A site made largely of loops and small nonpolar side chains poses an awkward chemical problem: there are few charges to pair with, so a binder has to rely mostly on close fit and on whatever hydrogen bonds the backbone offers. The target here was a STAS-like domain-containing protein from Conexibacter, and the binder was a nanobody.

Target sequence: MGVSTTHTTIRPADLFGPVLVGRDEAADLRRDVEQRVEAGERVVFDFSGVVALAPSFADELLAKLPPHALDGGKVAVEHLDRSSSGLVEMAISRRR

Starting nanobody: QVQLVESGGGLVQAGGSLRLSCAASGFTFGSLAIYWYRQAPGKEREWVAAIILGSGITRYADSVKGRFTISRDNAKNTVYLQMNSLKPEDTAVYYCNVIVEEDDGEFRFYWGQGTQVTVSA

The predicted pose of the binder on its target:
């Protein structure tokens, strides 16, 4: 009934295993997240369990999100290692 | 081109064990990882175990941790899935899959034909 102050947590490694490289998988997940955000949900991507993250996956999933999702705080990212965080930041930066 | 052949499936009683094999032929430059997936009737295909070929790092879905072990022999052309303490919910067609970074920089997924595992109560 009442609007939750919690968020939906998505663990990409639970969905796709430790290797995140597929653009089609990333695009499908991004579209689901866009629908959730437009419906008023907050989403957290928890990257625990990820061993390999391709720049193309990061671009497709995160950098292509509409600016109001990331900049508005509706989508957040957790548990990226330092190198993967750099990839994500670079991919987002290139689209702004 | 990459060809994958799974074997080792069959009928086994709950609590039993099976070892699946995935023989890869046509050694490919750019092979990154080999996965085992499974698909039960009426369900979507799900990953169960993965091995990263360069590092040897292994990962498992929560539903199989502690029961299944993925391994690779030294020839680098065969990957195994040792399945212990099998349960009826492990009944599925098991597929191996290799992820390859191609010359164009794209990642491709190559699949085997699958092998049936049936676990009776």
């Amino acid at each position: 009934m009442g609007v939750s102050t919690t968020h939906t947590t998505i663990r990409p490694a639970d969905l796709f295993g430790p290797v995140l490289v597929g653009r089609d998988e990333a695009a499908d997940l991004r579209r689901d997240v866009e629908q959730r955000v437009e419906a008023g949900e907050r989403v957290v991507f928890d990257f625990s369990g990820v061993v390999a993250l391709a720049p193309s996956f990061a671009d497709e999933l995160l950098a292509k999100l509409p600016p109001h999702a990331l900049d508005g705080g509706k989508v957040a990212v957790e548990h990226l290692d330092r190198s993967s965080s750099g990839l994500v930041e670079m991919a987002i930066s290139r689209r702004r | 081109q990459v060809q994958l052949v799974e074997s080792g499936g069959g009928l086994v009683q709950a609590g039993g064990s099976l070892r699946l094999s995935c023989a890869a032929s046509g050694f490919t430059f750019g092979s990154l990882a080999i996965y085992w997936y499974r698909q039960a009737p009426g369900k979507e295909r799900e990953w169960v175990a993965a091995i990263i070929l360069g590092s040897g790092i292994t990962r498992y879905a929560d539903s199989v941790k502690g029961r299944f072990t993925i391994s690779r022999d030294n020839a680098k052309n065969t990957v195994y899935l040792q399945m212990n303490s099998l349960k009826p919910e492990d009944t599925a067609v098991y597929y191996c899959n290799v992820i390859v970074e191609e010359d164009d920089g794209e990642f491709r997924f190559y699949w085997g034909q699958g092998t049936q595992v049936t676990v009776s109560a």

The structures were computed rather than measured, and every effect on binding was judged from those predicted interfaces.

Initially, the nanobody's Y35 (CDR1) and W47 (framework) hydrogen-bonded to target backbone between A13 and V19. CDR2 lay against target P18, V19 and V51, while CDR3 covered V19, V21, G22 and A54.

What I99V and F109M did in the first design, basically, was boost predicted binding. In CDR3, the smaller V99 kept target V19 and added V21, while M109 held V21 but let go of G22. Elsewhere, binder E106 gained packing against target P55 and hydrogen bonds to S56, although W47, I52 and I57 each gave up some contact. Less bulk may have let CDR3 settle differently. This became the working design.

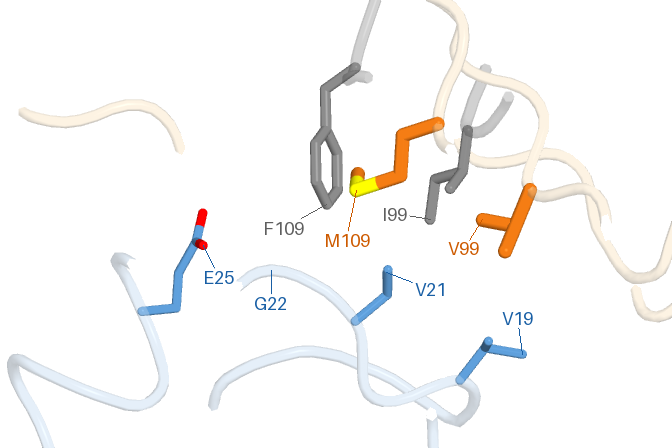
I99V and F109M beside target V19, V21, G22 and E25, with old side chains gray, new ones orange and target residues blue. Only one of the repeated predictions is pictured each time, with dashes for its possible hydrogen bonds; the text follows the consensus of the predictions, so the two can differ.

Bearing A33D, F107I and M109L, the binder was predicted to bind far less strongly, and it could not be placed reliably. Its F107 had spanned target V19, V21, A52, L53 and A54, a nonpolar patch that isoleucine might cover poorly. Putting a charge at CDR1 position 33, near target V19, could also have hurt.

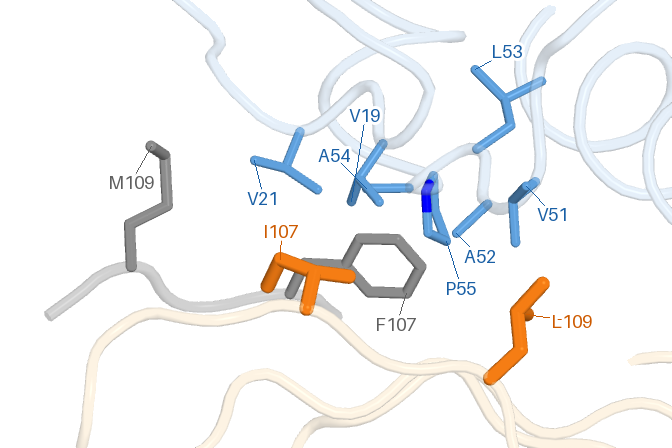
F107I and M109L near target V19, V21 and V51 through P55.

Binding-wise, the design with A33V, Y35I and E106H was severely impaired in the prediction, with no dependable pose. Isoleucine lacked the hydroxyl for Y35's hydrogen bonds to the backbone of target F16 and V19, and histidine replaced the carboxylate that had engaged target S56. Either loss could have mattered.

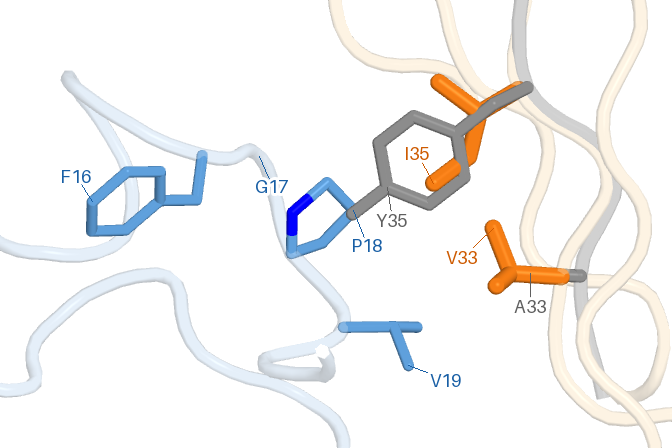
Y35I and A33V laid onto the earlier pose, beside target F16 through V19.

Next came A33Q with F107M, and the computed outcome was a steep decline. No trustworthy pose emerged. A33 had only grazed target V19, so glutamine may have crowded that spot, while flexible methionine may have been a poor substitute for a flat ring.

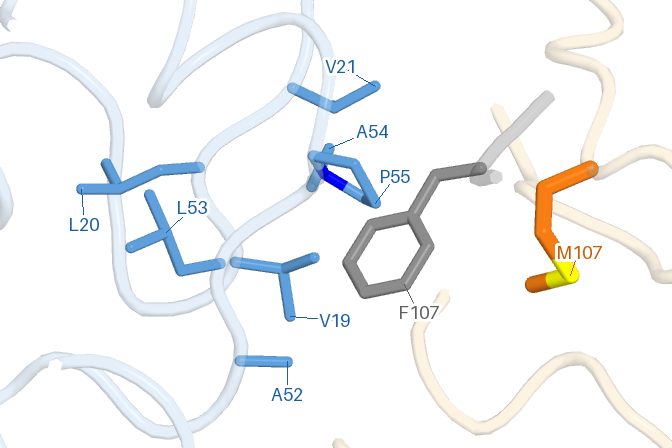
F107M laid onto the earlier pose, facing target V19 through V21 and A52 through P55.

What R59L and F107K did was sharply reduce predicted binding, leaving the binder's position uncertain. R59 in CDR2 had rested against target P18. Lysine at 107 would have brought a charge to valines and alanines that offered it no partner, a plausible cost.

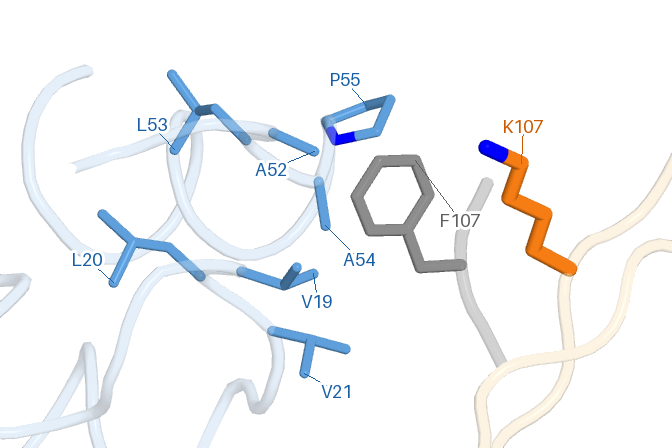
F107K laid onto the earlier pose, near target V19, V21 and A52 through A54.

With I52A, V99F and F107T, the binder was expected to bind much more weakly, and its placement was unresolved. Alanine shortened the side chain that had met target P18 and V51, phenylalanine added bulk against V19 and V21, and threonine removed the neighbouring ring. Gaps and crowding were both possible.

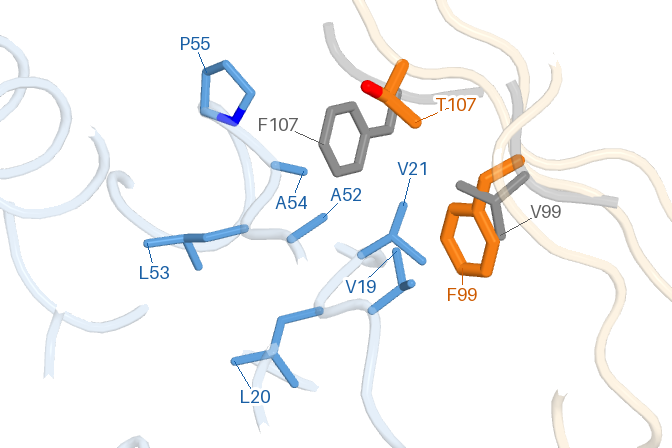
F107T and V99F laid onto the earlier pose, near target V19, V21 and A52 through A54.

The design combining Y35N, I52L and F107H was badly impaired in predicted binding and had no reliable pose. Asparagine was probably too short to reach the target backbone as Y35 had. Histidine kept a ring at 107, but offered the hydrophobic patch a smaller, more polar one.

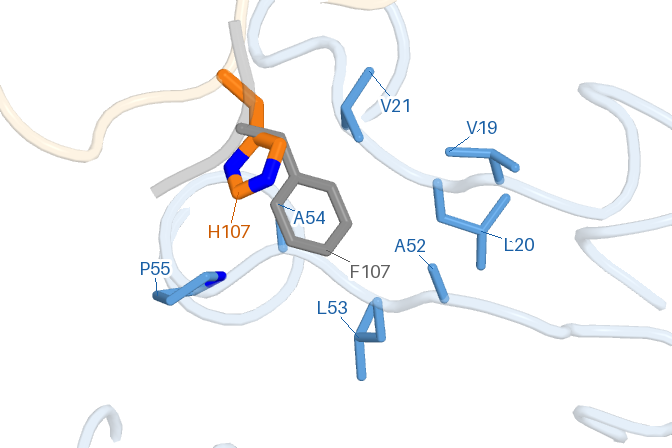
F107H beside target V19 through V21 and A52 through P55.

The mutations R59K and E106N followed, and the modelled outcome was a large decline. K59 still touched target P18. N106 kept a hydrogen bond to the side chain of target S56, but lost the backbone bond and the packing against P55 and S56. Binder F107 also slipped off target A52 and L53, and I52 off P18. I inferred that a carboxylate at 106 helped seat the adjacent ring.

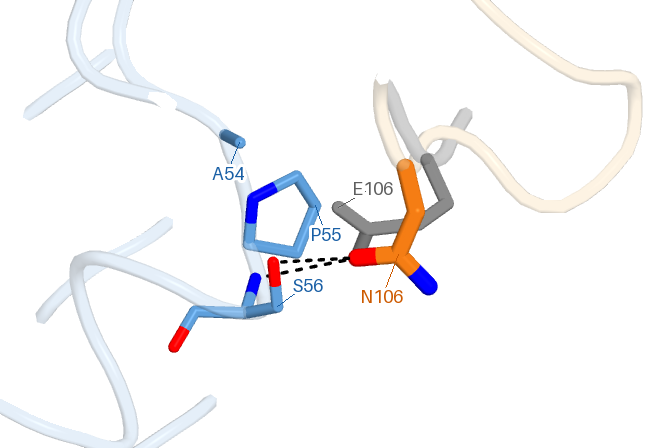
E106N beside target A54, P55 and S56.

What A33S, Y35F and E106R did, basically, was cut predicted binding drastically, with no credible pose left. Phenylalanine preserved the ring at 35 without its hydrogen-bonding hydroxyl, and arginine replaced an acceptor beside target S56 with a bulky donor.

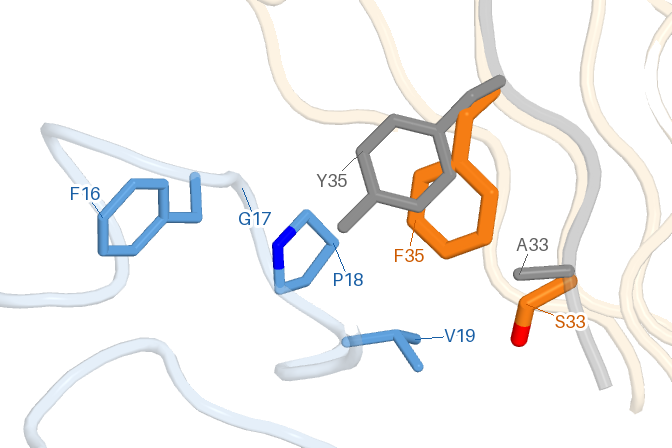
Y35F and A33S laid onto the earlier pose, beside target F16 through V19.

Carrying Y35F and I52M, the binder was again predicted to bind far less strongly and could not be positioned with confidence. E106 was intact this time, which strengthened the suspicion about the missing hydroxyl, although methionine might also have fitted poorly against target P18 and V51.

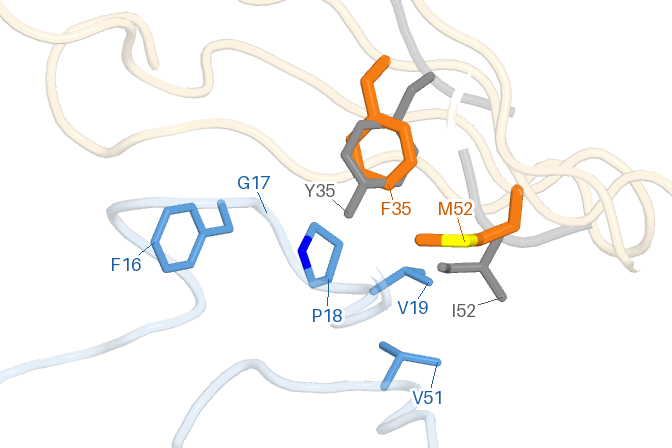
Y35F and I52M near target F16 through V19 and V51.

Binding-wise, the design with Y35M and V99I was predicted to be impaired. M35 only brushed target F16 through V19, without tyrosine's hydrogen bonds, and binder W47 lost its bond to the backbone of target D14. The restored I99 kept V19 and V21, and binder L32 picked up V19, so position 35 looked the likelier cause.

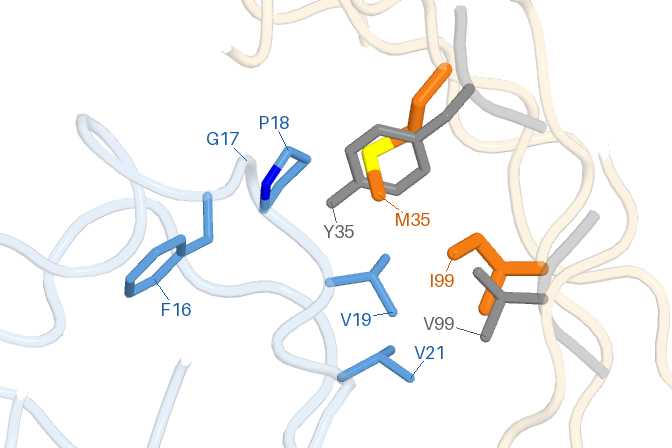
Y35M and V99I near target F16 through V19 and V21.

Another design introduced I52W and M109K, and computed binding fell steeply. With no reliable pose, the cause stayed unclear. Tryptophan may have been too large beside target P18 and V51, while lysine put a charge where methionine had touched V21.

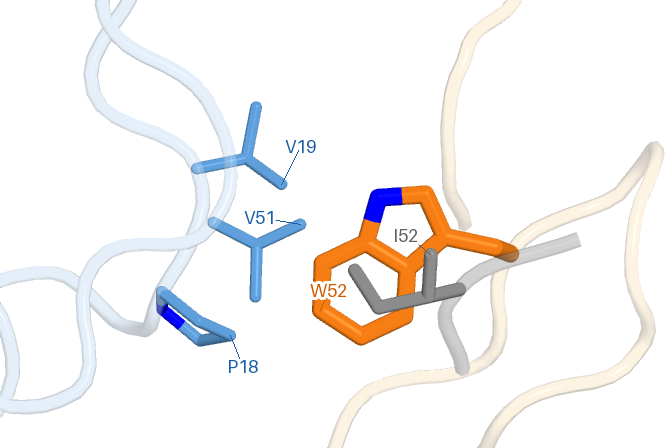
I52W beside target P18, V19 and V51.

What A33D, Y35F and G105K did was greatly reduce predicted binding and leave the pose unsettled. Besides removing the hydroxyl at 35, they put charged side chains in place of tiny residues that had skimmed target V19 and P55.

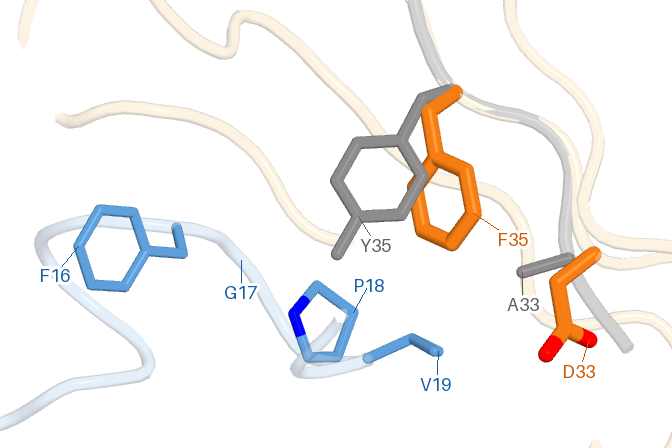
Y35F and A33D laid onto the earlier pose, beside target F16 through V19.

Bearing T58I, R108Y and M109R, the binder was predicted to bind more strongly. Neither position 58 nor 108 made steady contact with the target before or after. R109 only grazed target V19 and V21, where methionine had packed against V21, and binder E106 lost its packing against P55. The contacts did not explain the gain. All three mutations were carried into the working design.

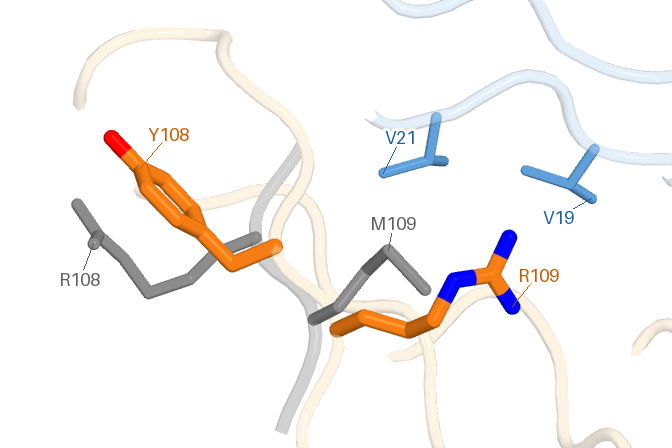
M109R and R108Y with target V19 and V21.

In predicted binding, the design with Y35R, E106D and R109G was about unchanged. R35 traded tyrosine's contacts for a salt bridge to target E25, which binder Y37 also engaged. D106 kept the hydrogen bonds to target S56 and packed against P55, while G109 hardly reached V21. The new contacts may have offset the losses, which included W47's bond to target D14 and I52's packing against P18 and V51. The working design stayed as it was.

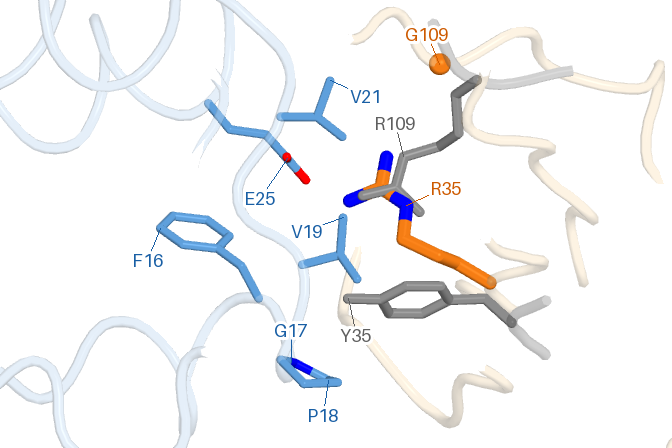
Y35R and R109G near target F16 through V19, V21 and E25.

The binder then received V99L, E101Q and D103P, and the predicted outcome was a large decline. L99 still met target V19 and V21, and positions 101 and 103 had no steady target contact either way. However, E106 lost its hydrogen bonds to target S56 and Y35 its packing against V19, despite added contacts from W47, I52 and I57. Proline or the differently branched leucine may have reshaped CDR3.

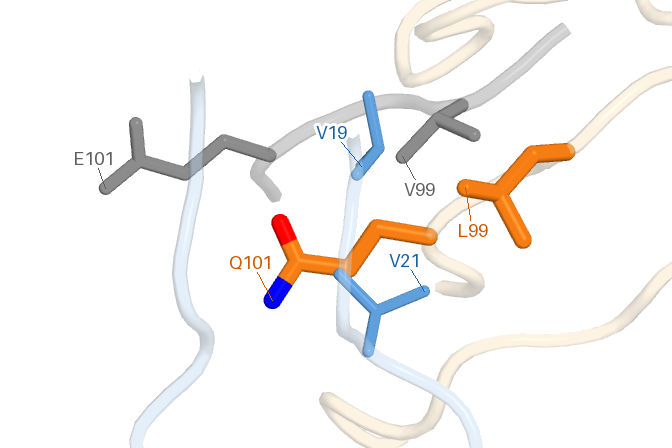
V99L and E101Q with target V19 and V21.

The best design overall carried T58I, I99V, R108Y and F109R relative to the start. It was predicted to bind far better than the starting nanobody, with moderate confidence in the modelled interface.

Final sequence: QVQLVESGGGLVQAGGSLRLSCAASGFTFGSLAIYWYRQAPGKEREWVAAIILGSGIIRYADSVKGRFTISRDNAKNTVYLQMNSLKPEDTAVYYCNVVVEEDDGEFYRYWGQGTQVTVSA

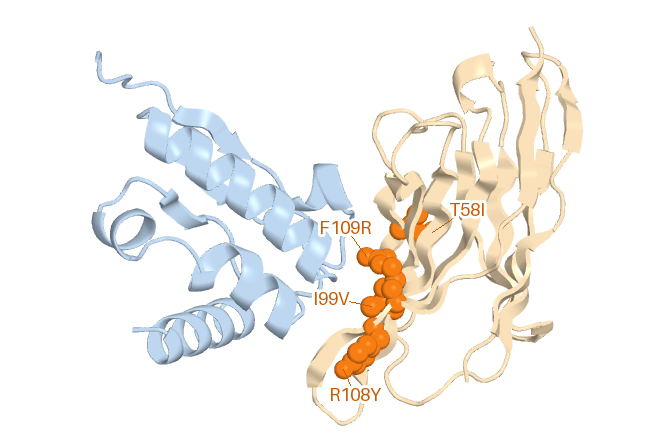
The final complex, with the target pale blue, the binder pale orange and side chains that differ from the start as orange spheres.

For this target, the predictions favored nonpolar packing flanked by hydrogen bonds. Binder F107 bridged target V19, V21 and A52 through A54, a compact V99 sat against V19 and V21, and A50, I52 and R59 gathered around P18. On one side, Y35 and W47 bonded to target backbone. Arginine at 35 was the only replacement tolerated, in a design where it reached target E25. On the other side, an acidic residue at 106, glutamate or aspartate, held target S56. Position 109 was more permissive and did not need to be hydrophobic.

The predictions argued against replacing F107 or I52, enlarging A33, dropping the acid at 106, or removing the hydroxyl at 35 without gaining another polar contact. Larger residues at 99 and proline at 103 also appeared only in losing designs when introduced. Because mutations always came in groups, these were patterns across designs rather than isolated effects.